# Shaping a minibinder against a Hyphomicrobiales toxin

A tryptophan, with its broad ring and hydrogen-bonding nitrogen, stands out among the glutamates and smaller nonpolar residues of this mostly helical site. The target is a toxin from Hyphomicrobiales, or possibly one domain of it.

Target sequence: MANRYHKIGLSPLAEADLENIWRYTVENWSIAQAETYHAEIVEAFEGLASGLKIGRPADIRDGYFKYAVGSHVVYYLLRDAEIAIIRILHRRMDVGRHL

Starting binder, 63 residues: SPESERRARYRREFRESAERLARKAERAARRGDSDETTARYRSKHRNALFLLEVQERRARADQ

The predicted pose of the binder on its target:
């Protein structure tokens, strides 16, 4: 049985979210810990694209899915050939204000 | 601008991260670590290169 794969796309806001996570992690812990955490987040993207990881519907907005990674939640859309990463928000953020 | 300088700093840090991960993958392979461990470092390196490319594309678009 062939595995299904999607390409991974990042919205401009998701790219900014990653930059902010990197900066926060470097400032509060270390570059080595930022490397580890970014890798965990991108591994989540790969798992979602391959189907090894399955997110849940995000109740706030129709069509959105969410998947928790560490202290953050990845919000994404499924498209025919792509998983579109829309935001990566801290799990304690008010999602309605940031989506 | 201050925003442009901040982004350049983070792009440099991402590039340094990619280089560090490449070295970790090379060390794991030389030590005879498991194929899984070596592949894990190589995957992290590829992921860092992906993010660096995204950052560089945005930097060009912002100019």
């Amino acid at each position: 049985m062939a595995n299904r794969y999607h390409k991974i796309g990042l919205s401009p806001l998701a790219e900014a979210d990653l930059e902010n996570i990197w900066r926060y992690t470097v400032e509060n812990w270390s570059i080595a810990q930022a490397e580890t955490y970014h890798a965990e987040i991108v591994e989540a993207f790969e798992g979602l694209a391959s189907g090894l990881k399955i997110g849940r519907p995000a109740d706030i907005r129709d069509g959105y899915f969410k998947y928790a990674v560490g202290s953050h939640v990845v919000y994404y859309l499924l498209r025919d050939a792509e998983i579109a990463i829309i935001r990566i928000l801290h799990r304690r953020m008010d999602v309605g204000r940031h989506l | 601008s201050p925003e442009s300088e901040r982004r350049a700093r983070y792009r440099r840090e991402f590039r340094e991260s990619a280089e560090r991960l490449a070295r970790k993958a090379e060390r794991a392979a030389r030590r005879g670590d498991s194929d899984e461990t070596t592949a894990r470092y190589r995957s992290k390196h590829r992921n860092a290169l992906f993010l660096l490319e995204v950052q560089e594309r945005r930097a060009r678009a912002d100019q």

None of these binders has been made or tested; all structures and binding effects are predictions. Each mutant is built on and compared with the template, the best design so far.

## 1. Arg20→His and Arg46→Asn

Does this mutant retain less affinity than the starting template? Yes, it is predicted to retain less. Each binder helix gives up a positive charge, which may matter against an acidic site, but neither design docks reliably enough to tell.

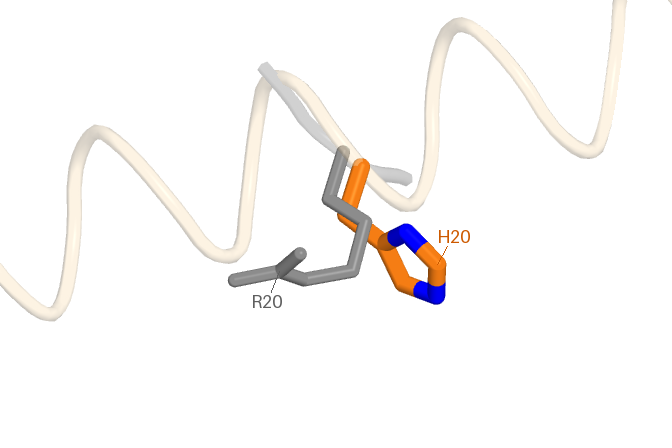
Arg20→His, with the old binder overlaid on the new pose, shows the old side chain in gray and the new in orange, with no target residue (blue in other close-ups) near enough to draw. These views use one predicted model apiece and draw its polar contacts as dashes; the text follows the consensus of the predictions, so the two can differ.

## 2. Tyr10→His and Glu13→Asp

Would skipping this mutant mean missing a better binder? No, predicted binding declines. Both changes shorten side chains on binder helix 1, but without a dependable pose the cause stays open.

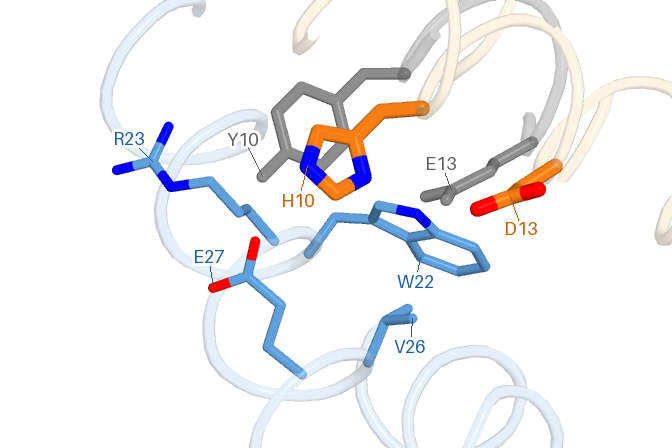
Tyr10→His and Glu13→Asp appear with target Trp22, Arg23, Val26 and Glu27.

## 3. Tyr10→Glu and Ser43→Met

Do these changes loosen the binder's hold? Yes, the modelled hold is reduced. An acid replaces a ring on helix 1, and a longer, nonpolar side chain replaces serine on helix 2. No trustworthy contacts explain the result.

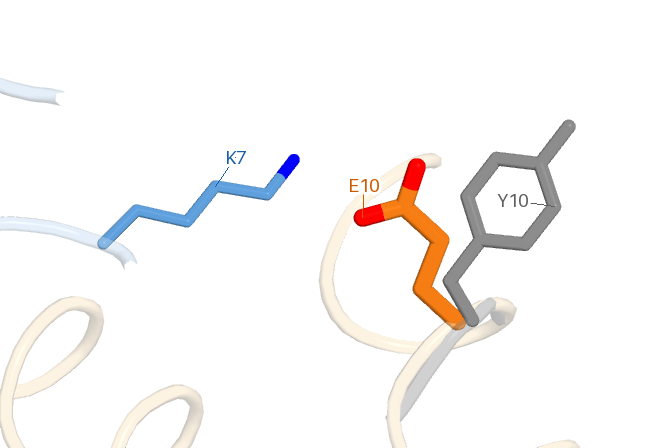
Tyr10→Glu appears with target Lys7, the old binder overlaid on the new pose.

## 4. Arg20→Lys and Gln55→Arg

Is binding lost with this pair? Yes, it is predicted to decline. The binder gains a positive charge, yet its placement remains uncertain. The starting design is still the template.

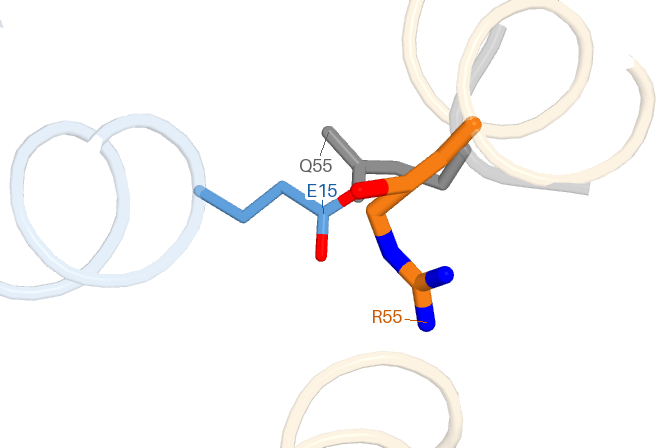
Gln55→Arg appears with target Glu15, the old binder overlaid on the new pose.

## 5. Tyr10→Trp and Asn47→Ser

Is this mutant a worse binder than the template? No, it is predicted to bind better. A defined pose emerges, with binder Trp10 against target Glu19 and Arg23, and binder Ser47 against target Ala39 and Val42. Serine may fit that patch more easily than asparagine, though neither change can be credited alone. Both carry forward.

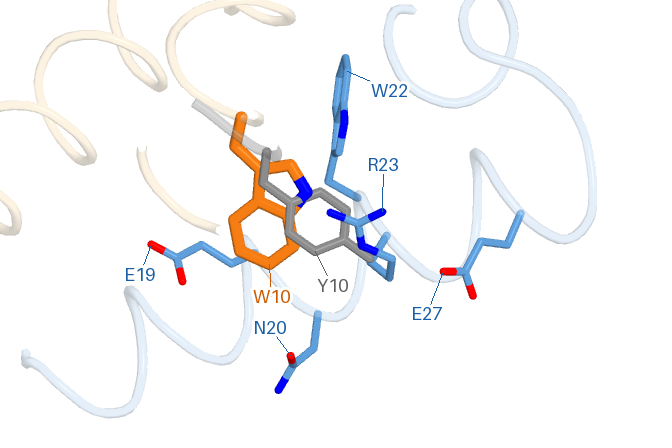
Tyr10→Trp is shown near target Glu19, Trp22 and Arg23.

## 6. Arg46→Trp and Gln55→Asn

Does this mutant keep less affinity than the template? Yes, its computed affinity is lower. Binder Arg46 forms a salt bridge with target Glu46, whereas tryptophan offers a hydrogen bond. Binder position 55 hydrogen-bonds to target Glu19 either way, so the lost charge pair is a plausible, unproven cause.

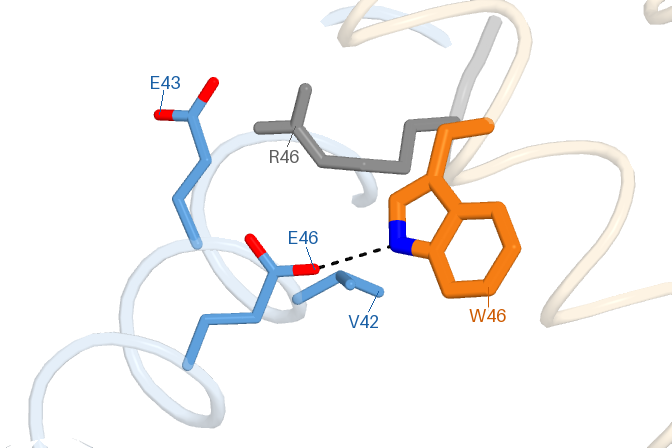
Arg46→Trp is shown near target Val42, Glu43 and Glu46.

## 7. Arg20→Lys and Gln55→Asp

Would dropping this pair mean overlooking a better binder? No, predicted binding falls sharply. In the template, Arg20 pairs with target Glu35 and Gln55 hydrogen-bonds to target Glu19. Lysine has less reach and aspartate may repel the glutamate, but the mutant has no reliable pose to confirm either effect.

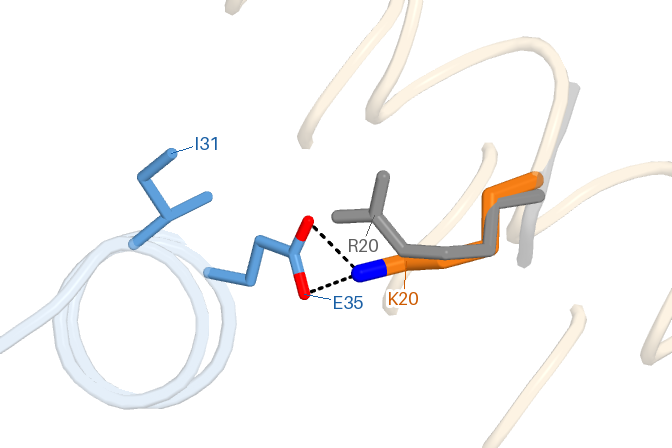
Arg20→Lys is drawn with target Ile31 and Glu35.

## 8. Arg46→Glu and Arg58→Leu

Do these changes reduce the hold on the target? Yes, the predicted hold is far weaker, and the pose becomes uncertain. Binder Arg46 has a salt bridge to target Glu46, while binder Arg58 bridges to target Glu15 and Glu19 and hydrogen-bonds to the backbone of Pro12. An acid and a hydrocarbon side chain cannot reproduce those bonds.

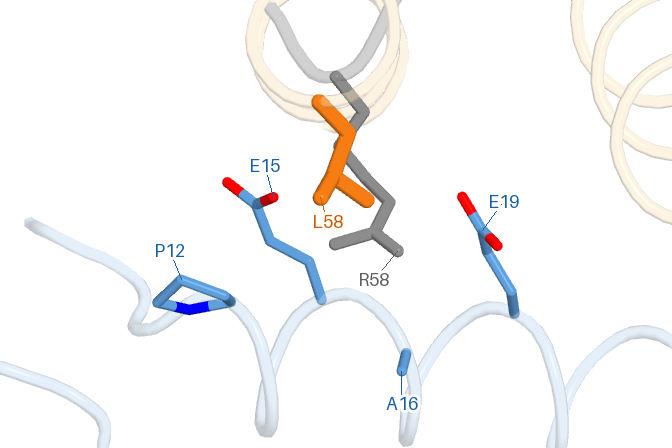
Arg58→Leu is drawn with target Pro12, Glu15, Ala16 and Glu19.

## 9. Ser47→Asn and Arg57→Leu

Does binding suffer with this pair? Yes, modelled binding drops steeply, leaving no settled pose. Asparagine may fit poorly where binder Ser47 meets target Ala39 and Val42, and leucine cannot keep the salt bridge from binder Arg57 to target Glu15. Either change could be responsible.

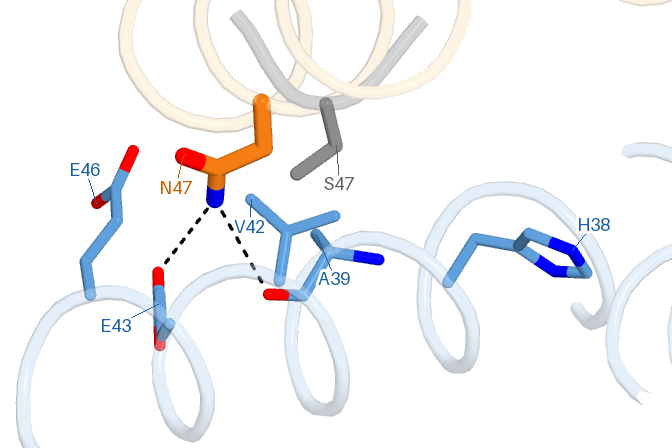
Ser47→Asn appears beside target His38, Ala39 and Val42.

## 10. Leu21→Pro and Phe50→Leu

Is the binder worse after these changes? Yes, it is predicted to bind far worse, with no clear placement. In the template, Leu21 rests against target Glu35, and Phe50 covers target Ile8, Leu10, Val42 and Phe45. Proline probably disturbs helix 1, while leucine may underfill the nonpolar patch.

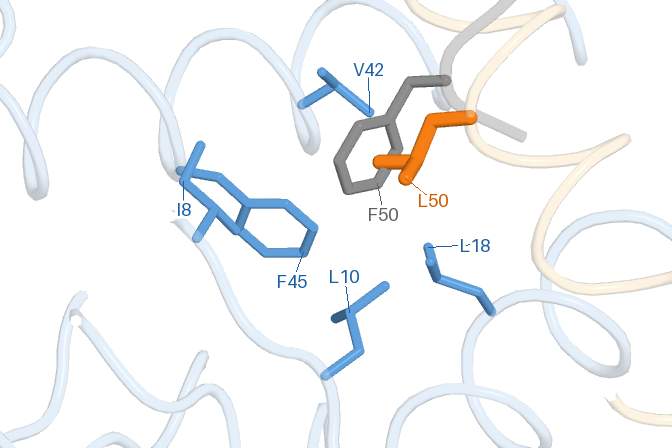
Phe50→Leu appears among target Ile8, Leu10, Leu18, Val42 and Phe45.

## 11. Trp10→Tyr and Arg58→Asn

Does this mutant retain less affinity than the template? No, it is predicted to have more. Binder Tyr10 gives up tryptophan's contact with target Arg23 and keeps Glu19, while reaching Leu18 and Trp22 and hydrogen-bonding to His38. Binder Asn58 trades arginine's contacts for hydrogen bonds to target Glu15 and the backbone of Leu10.

The pose also shifts: binder Arg11 gains a salt bridge to target Glu15, while binder Phe50 leaves target Leu10 and Phe45. The benefit may come from this whole rearrangement. Both changes enter the template.

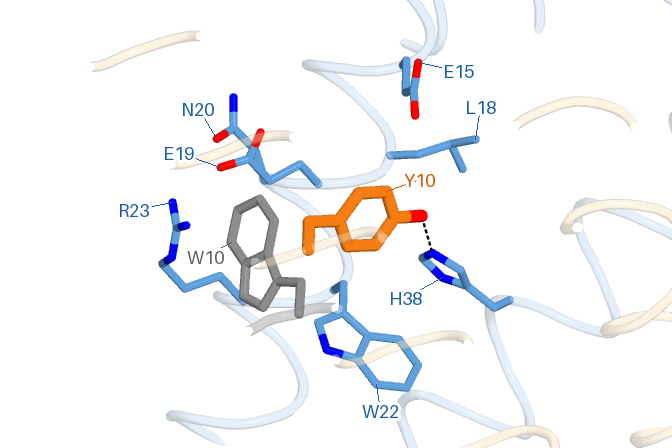
Trp10→Tyr is shown with target Leu18, Glu19, Trp22, Arg23 and His38.

## 12. Lys44→Asn

Would setting this change aside cost us a better binder? No, binding is expected to decline. Asparagine keeps lysine's hydrogen bond to target Thr36 and its contact with Ala39, but no longer packs against Thr36. Binder Leu51 also loses touch with target Leu18. Lysine's long carbon chain probably supplies useful packing.

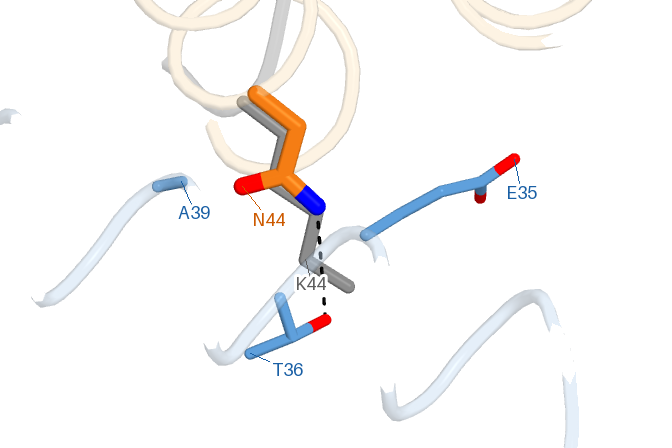
Lys44→Asn is shown with target Glu35, Thr36 and Ala39.

## 13. Tyr10→Gln and Ser47→Lys

Does this pair weaken the binder's grip? Yes, the computed grip is weaker. Binder Gln10 still touches target Glu19 and Trp22, but loses Leu18 and the hydrogen bond to His38. Binder Lys47 keeps serine's contacts, reaches target Glu43 and forms a salt bridge with target Glu46. These gains apparently fail to offset the losses at position 10 and elsewhere.

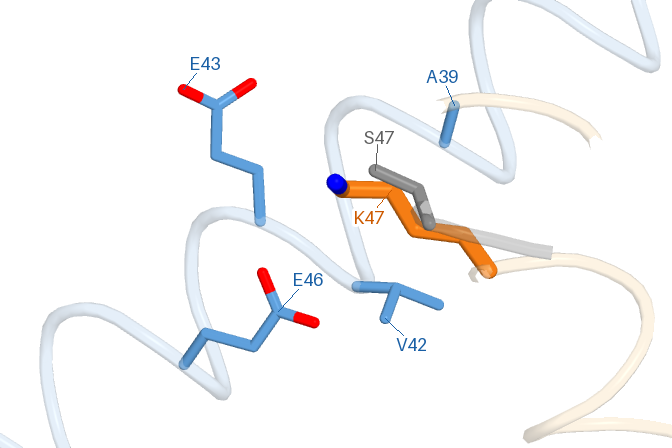
Ser47→Lys is drawn near target Ala39, Val42, Glu43 and Glu46.

## 14. Leu51→Trp and Arg57→Glu

Is binding lost with these changes? Yes, the predicted loss is large, and no dependable pose remains. Tryptophan may be too bulky where binder Leu51 meets target Leu18 and Val42. Glutamate could ease binder Arg57's repulsion from target Lys7, but its side chain cannot donate arginine's hydrogen bond to the backbone of target Ile8.

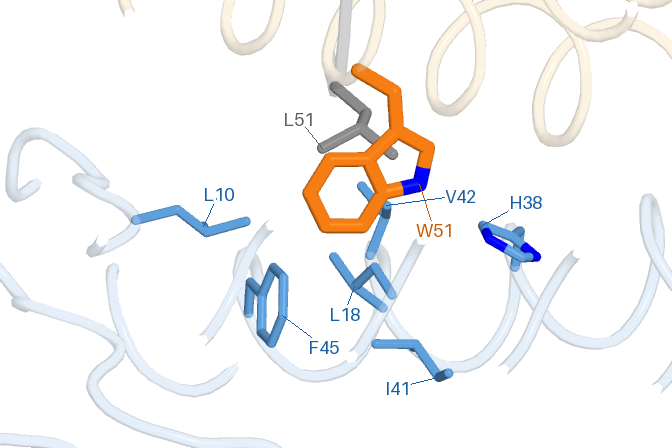
Leu51→Trp is drawn among target Leu10, Leu18, His38 and Val42.

## 15. Arg11→Pro and Leu21→Tyr

Does this mutant bind worse than the template? Yes, far worse in the prediction, and its docking is uncertain. Proline removes the charge that binder Arg11 offers target Glu15 and may distort helix 1. Tyrosine may also crowd the spot where binder Leu21 touches target Glu35.

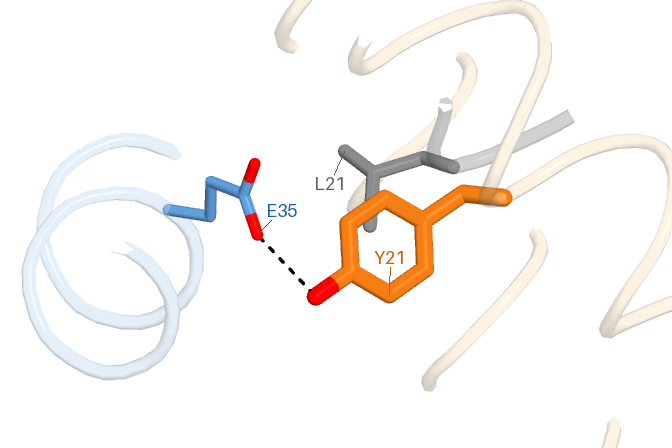
Leu21→Tyr appears beside target Glu35.

## 16. Phe14→Leu

Does this change leave less affinity than the template has? No, predicted affinity is far higher, and the change is kept. Binder Phe14 touches target Trp22 and His38, whereas leucine touches only Trp22. Binder Arg7 and Arg11 also lose salt bridges, so the contacts alone do not explain the gain. The smaller side chain may let the helices settle together more comfortably.

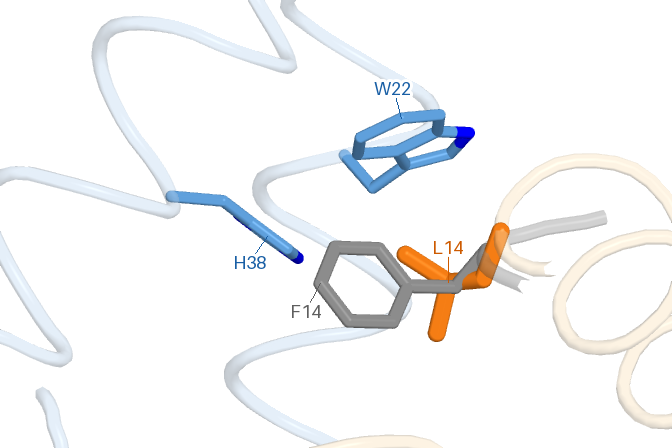
Phe14→Leu appears beside target Trp22 and His38.

## What this target wants

The best design overall is mutant 16, predicted to bind far better than the start. It carries Phe14→Leu, Asn47→Ser and Arg58→Asn, with tyrosine back at position 10.

Final sequence: SPESERRARYRRELRESAERLARKAERAARRGDSDETTARYRSKHRSALFLLEVQERNARADQ

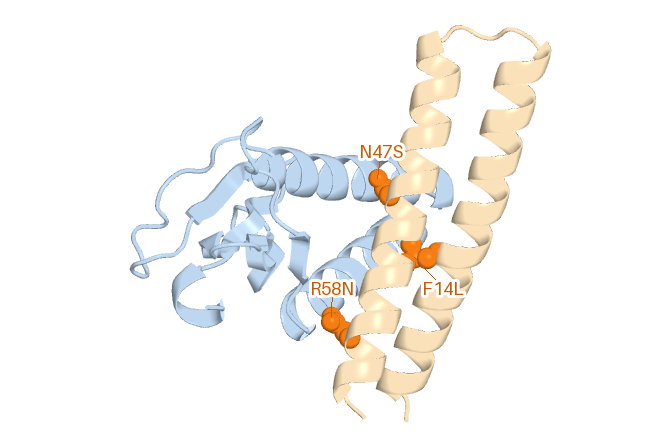
The whole final complex shows the target in pale blue and the binder in pale orange, with side chains that differ from the start as orange spheres.

On binder helix 1, the predictions favor surrounding target Trp22 with Tyr10, Glu13 and Leu14. The tyrosine also hydrogen-bonds to target His38, and leucine over phenylalanine at 14 is the clearest single preference. Binder Ser17, Arg20 and Leu21 meet target Glu35 with a hydrogen bond, a positive charge and packing.

On helix 2, they favor a long lysine at 44 against target Thr36, and nonpolar Phe50, Leu51 and Val54 over the patch formed by target Ile8, Leu10 and Val42. Paired changes suggest, less firmly, a small serine at 47 and a hydrogen-bonding side chain at 58. With the same caution, the predictions favor avoiding helix prolines, bulky rings at binder positions 21 and 51, and new acids facing the target's glutamates.